Substitutions in a minibinder against Thermovirga RsfS

The target was ribosomal silencing factor RsfS from Thermovirga.

Target sequence: MSITENSEVSRIVSTLIDKQGEDLVVIDLSSKSYLADFFVLATANSDVHKDTLVEYTKDLLEEMGMTYRVEGESTSNWVLIDAGIIVVHIFSRQGRDFYRLENLWSSCPIHHFSDPV

Starting binder: ERERERAKLRELERAFKELLQQLMKRIKEEASKGGEGEDVVEAWRDPVRALARYFRRRMREIMRRIREERQ

In silico complex, binder last:
Amino acid sequence: MSITENSEVSRIVSTLIDKQGEDLVVIDLSSKSYLADFFVLATANSDVHKDTLVEYTKDLLEEMGMTYRVEGESTSNWVLIDAGIIVVHIFSRQGRDFYRLENLWSSCPIHHFSDPV
Amino acid sequence: ERERERAKLRELERAFKELLQQLMKRIKEEASKGGEGEDVVEAWRDPVRALARYFRRRMREIMRRIREERQ
């Protein structure tokens, strides 16, 4: 199944792009890991923007009826939203560049999403 | 099936421990470059701790599912 065929992942990615999240990436872990099926990565440009992306993601997950848990919400560099089969990672620019989470899963399919023109 | 799941879990746990060790090493290396204090190092360690909490929770859930299928 392609990432664009998973409606929950597609809606999360669309929301993050609409809210000006940067460097949207989806990592497909479904064949490699029991942790989750998908990691969604986004970068925020400020602490306030990070909090905004987190809140919109929570609101969307609730709308979709998904149970979730937030880790690291008080940190400035990396917030993890665990929705079971989907995990959303929201980074500051500094955190995205430092941790480089997508490189740690380089054997998995990775999909990049660009902003609309 | 259960034996394949356990083997995958052991490999996942080992890979995750290696990941955490690499992240902690990078934090120490970057902190020493800037001469940063222990408080700054802790700020970069907090997200790694959050990742560890996520991993532990997921592992407990998987192990519970396997145990329940035995009963």

All structures and binding effects here were predicted by computation, not measured in the laboratory.

1. Y54->F removed the hydroxyl from a helix 2 tyrosine that hydrogen-bonded to the backbone of target L35 and lay against L80, D82 and V87. For binding, the substitution was predicted to be neutral, and the starting design remained the current lead. F54 contacted all these residues without the hydrogen bond, suggesting that the ring mattered more than the hydroxyl.

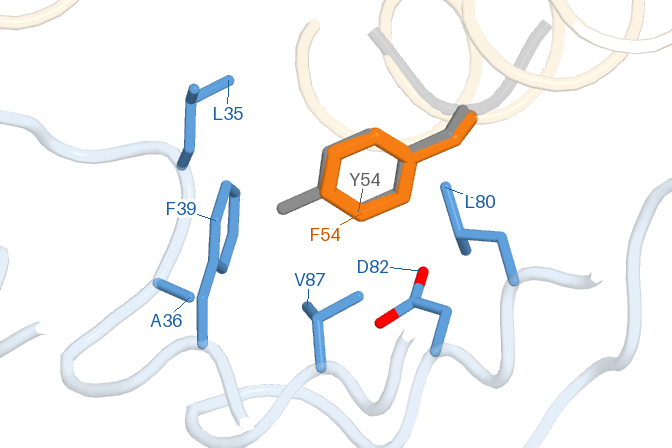
Y54->F beside target L35, L80, D82 and V87, with the old side chain gray, the new one orange and target residues blue. Only one of the repeated predictions is pictured each time, with dashes for its possible hydrogen bonds; the discussion ignores those that don't recur across predictions.

2. K8->Q replaced a helix 1 lysine resting on target Y34. Bearing it, the binder was predicted to bind about as strongly, so it was not kept. Q8 hydrogen-bonded to Y34, perhaps an even trade for the lysine's packing.

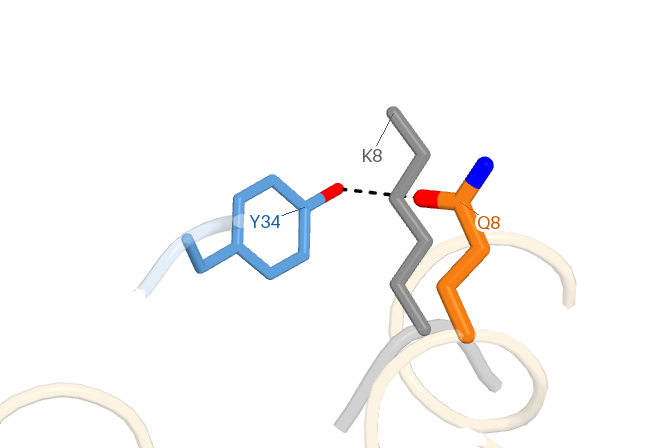
K8->Q beside target Y34.

3. R57->K shortened a helix 2 residue that formed salt bridges with target E71 and D82 while lying against the like-charged R69. Engagement was predicted to be impaired, and the lysine was dropped. The binder could not be placed reliably. Since the charge was conserved, arginine's reach and broad guanidinium group were probably needed to span both carboxylates.

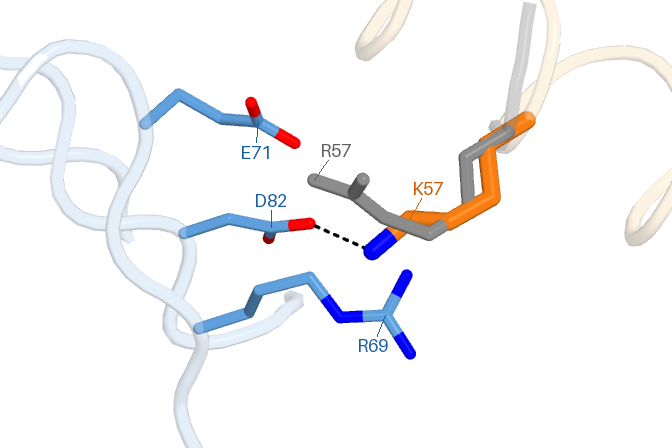
R57->K with target R69, E71 and D82.

4. L9->V/F55->L/R58->A trimmed L9, which touched target Y34, and F55 and R58, which covered L35; R58 also hydrogen-bonded to the L35 backbone. The set was predicted to be severely detrimental and was discarded. No dependable binding geometry emerged. Uncovering L35 was a plausible cause, though no single substitution could be blamed.

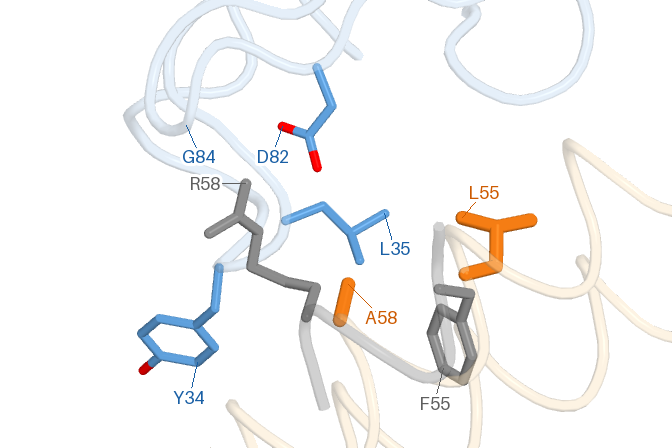
R58->A and F55->L near target Y34, L35, D82 and G84.

5. Q22->I put a hydrophobic side chain on helix 1 where glutamine had grazed target L104. Modelled binding was essentially unchanged, and the current lead stood. I22 found no lasting partner, so its hydrophobicity apparently went unused. Elsewhere, binder L23 settled against target Y99, and binder W44 lost contact with G95.

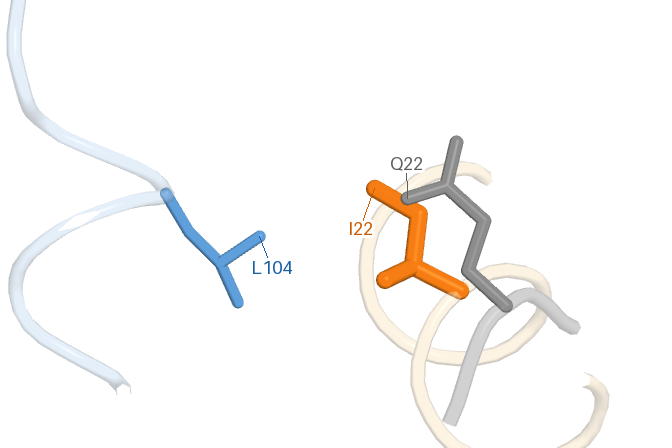
Q22->I near target L104.

6. A43->G removed a helix 2 methyl group that just reached target N77. Engagement was predicted to be preserved, and the glycine was not adopted. G43 skimmed target T75, S76, N77 and Y99, while binder P47 came away from T75. The methyl seemed to contribute little.

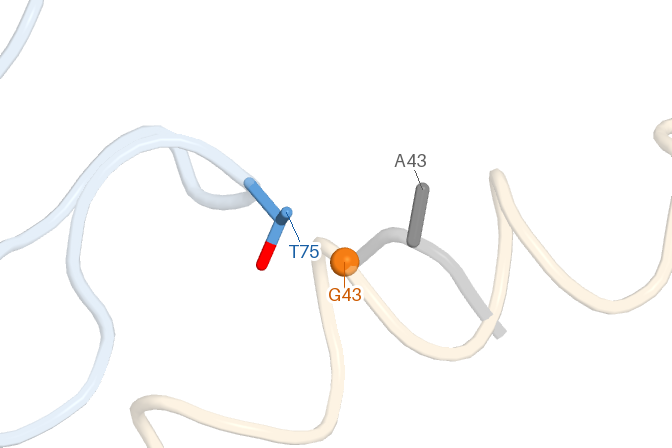
A43->G near target T75.

7. Y54->S swapped the ring lying on target L80, D82 and V87 for a small side chain that still had a hydroxyl. This was predicted to be detrimental and was rejected. The model gave no trustworthy complex. Since phenylalanine had been tolerated, the likely loss was aromatic bulk over this largely hydrophobic patch of strands.

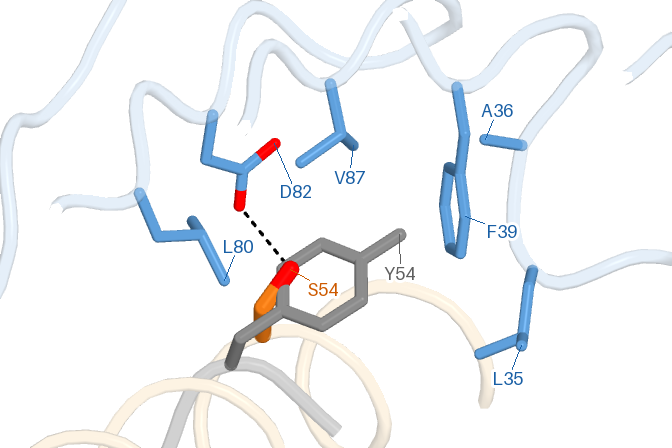
Y54->S with target L35, F39, L80, D82 and V87.

8. R26->A truncated a helix 1 arginine that lay on target F98 and hydrogen-bonded to the backbone of F98 and Y99, close to the positive R100. The resulting binder was predicted to bind less strongly and was set aside. Its position on the target was uncertain. The lost hydrogen bonds and packing presumably outweighed any relief from charge repulsion.

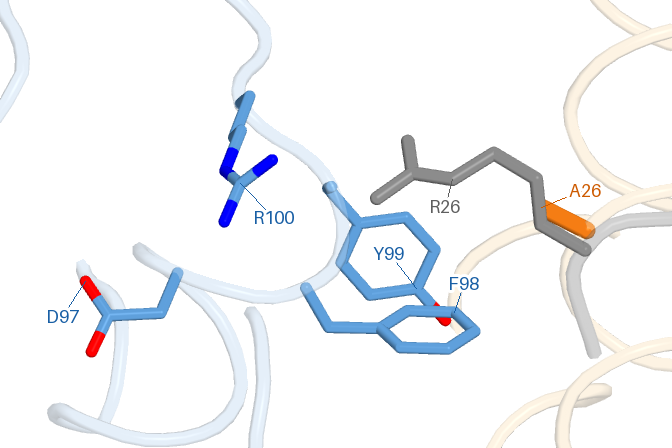
R26->A beside target F98, Y99 and R100.

9. L12->R/L23->A/V48->A changed L12, which sat on target L35, along with L23 in helix 1 and V48 in helix 2, both brushing Y99. Engagement was predicted to be impaired, and none was kept. No convincing arrangement was found. A charge against L35 could have been responsible, as could looser packing between the binder's helices from the two alanines.

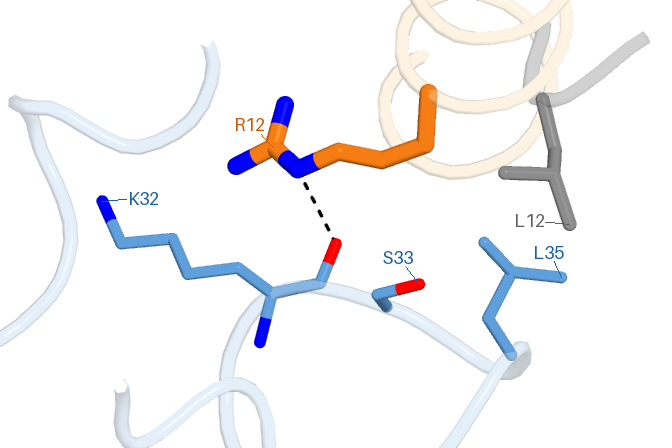
L12->R near target K32, S33 and L35.

10. L9->V/L23->Q/E30->L altered helix 1 residues that respectively touched target Y34, grazed Y99 and rested on F98. Together they were predicted to be neutral, leaving the current lead in place. V9 still met Y34, Q23 brushed F98 and Y99, L30 made no persistent contact, and binder F16 gained one with target W105. Valine's tolerance here pointed toward F55->L or R58->A as the problem in trial 4.

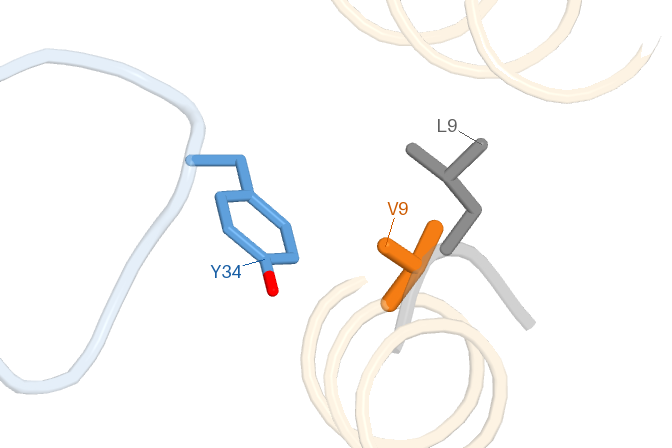
L9->V beside target Y34.

11. E30->I/F55->V/R57->Q replaced E30 on target F98, F55 on L35, and the R57 that bridged E71 and D82. With these, the binder was predicted to bind far less strongly, and they were abandoned. The complex could not be modelled with confidence. Losing the salt bridges and shrinking the cover over L35 fitted trials 3 and 4, but the effects were not separable.

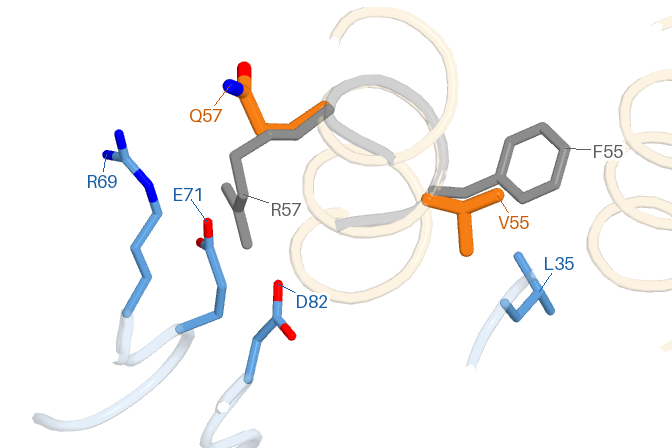
R57->Q and F55->V with target L35, R69, E71 and D82.

12. D46->K/A50->G/Y54->F changed helix 2, where D46 grazed target T75, A50 touched E71, and Y54 lay on the patch around L80. Engagement was predicted to be enhanced, and this design became the current lead. F54 contacted target L35, L80, D82, V87 and now F39. K46 had no stable partner, G50 only skimmed E71, and binder W44 and P47 lost G95 and T75, respectively. Because Y54->F alone had been neutral, the gain presumably needed at least one of the other substitutions, perhaps through a closer fit or a charge better suited to this acidic target.

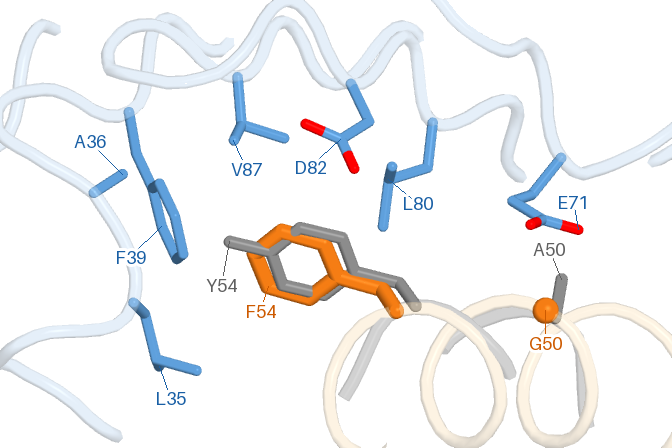
Y54->F and A50->G with target L35, F39, E71, L80, D82 and V87.

13. K8->W/W44->M/R57->Y replaced K8 on target Y34, the salt-bridging R57, and W44 of helix 2, which contacted N77, Q94, F98 and Y99 and made a backbone hydrogen bond to Y99. The combination was predicted to be detrimental and was not carried forward. It yielded no reliable docking. Losing R57 was the obvious suspect, since even lysine had not replaced it, though the other substitutions may have contributed.

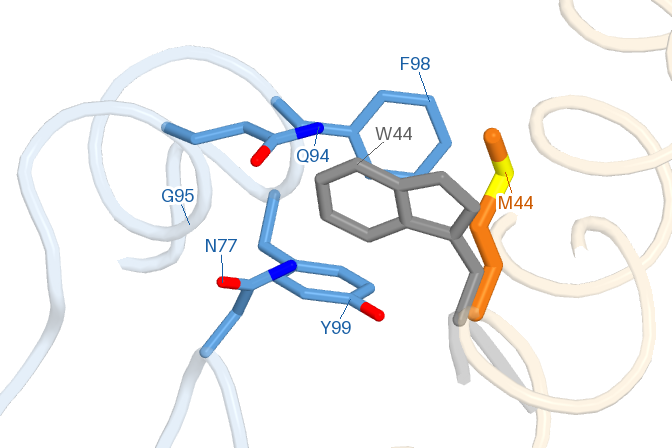
W44->M among target N77, Q94, F98 and Y99.

14. E30->K reversed the charge of the helix 1 residue resting on target F98. Carrying it, the binder was predicted to bind more strongly and became the current lead. K30 lay on F98 just as glutamate had, so the contacts did not explain the gain. Longer-range attraction to the negatively charged target was one possibility.

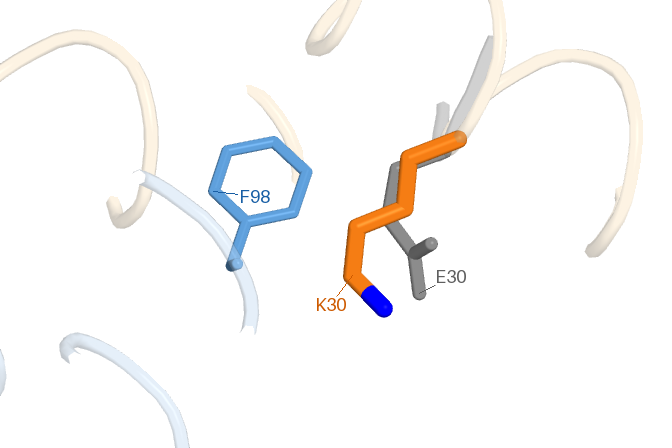
E30->K beside target F98.

15. E13->K/A15->L/W44->L changed two helix 1 residues with no regular target contact, plus the tryptophan spread across target N77, Q94, G95, F98 and Y99. Engagement was predicted to improve, and all three joined the current lead. L15 reached target W105, while K13 stayed clear of the interface. L44 kept only the F98 contact and the backbone hydrogen bond to Y99, so the large ring was apparently dispensable. The new hydrophobic contact with W105 was an attractive explanation, but it was not tested alone.

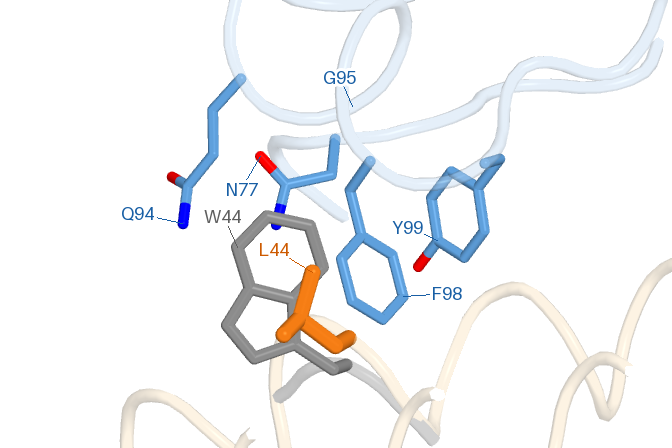
W44->L among target N77, Q94, G95, F98 and Y99.

16. K8->Q again replaced the lysine on target Y34, now in the updated lead. It was predicted to be neutral and was not retained. Q8 rested against Y34, and binder E11 gained a salt bridge with target K32. As in trial 2, either long polar side chain seemed adequate.

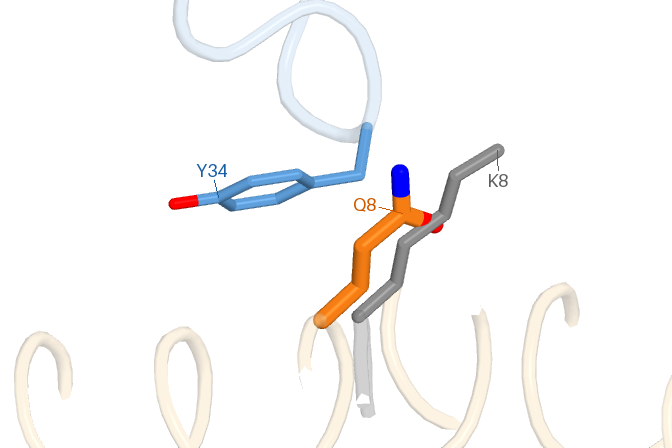
K8->Q next to target Y34.

The best design came from trial 15 and carried E13->K/A15->L/E30->K/W44->L/D46->K/A50->G/Y54->F. It was predicted to bind far better than the starting design, with a confidently modelled interface.

Final binder: ERERERAKLRELKRLFKELLQQLMKRIKEKASKGGEGEDVVEALRKPVRGLARFFRRRMREIMRRIREERQ

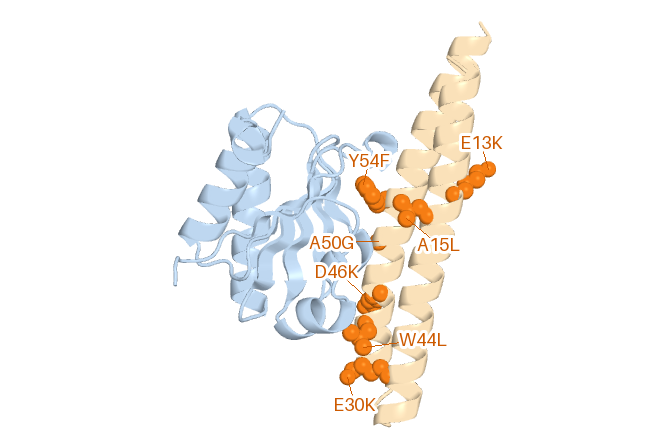
The final complex, with the target pale blue, the binder pale orange and side chains that differ from the start as orange spheres.

The predictions favored a binder that covered the target's hydrophobic patches and flanked them with arginines. Single substitutions gave the clearest support to an aromatic ring at binder position 54, over target L35, F39, L80 and V87; to R57, bridging E71 and D82; and to R26, bonding to the backbone of F98 and Y99. Lysine was preferred to glutamate at position 30, on F98.

With less direct evidence, the predictions favored keeping L12, F55 and R58 around target L35, and leucines at 15 and 19 against W105 and L104. Binder L44 on F98, P47 and L51 on W78, and the R53 salt bridge to E71 also contributed to the modelled interface. Positions 8, 22 and 43 tolerated the substitutions tried singly. The changes to avoid were losing the ring at 54, replacing R26 or R57, and probably thinning or adding charge to the hydrophobic cover over L35.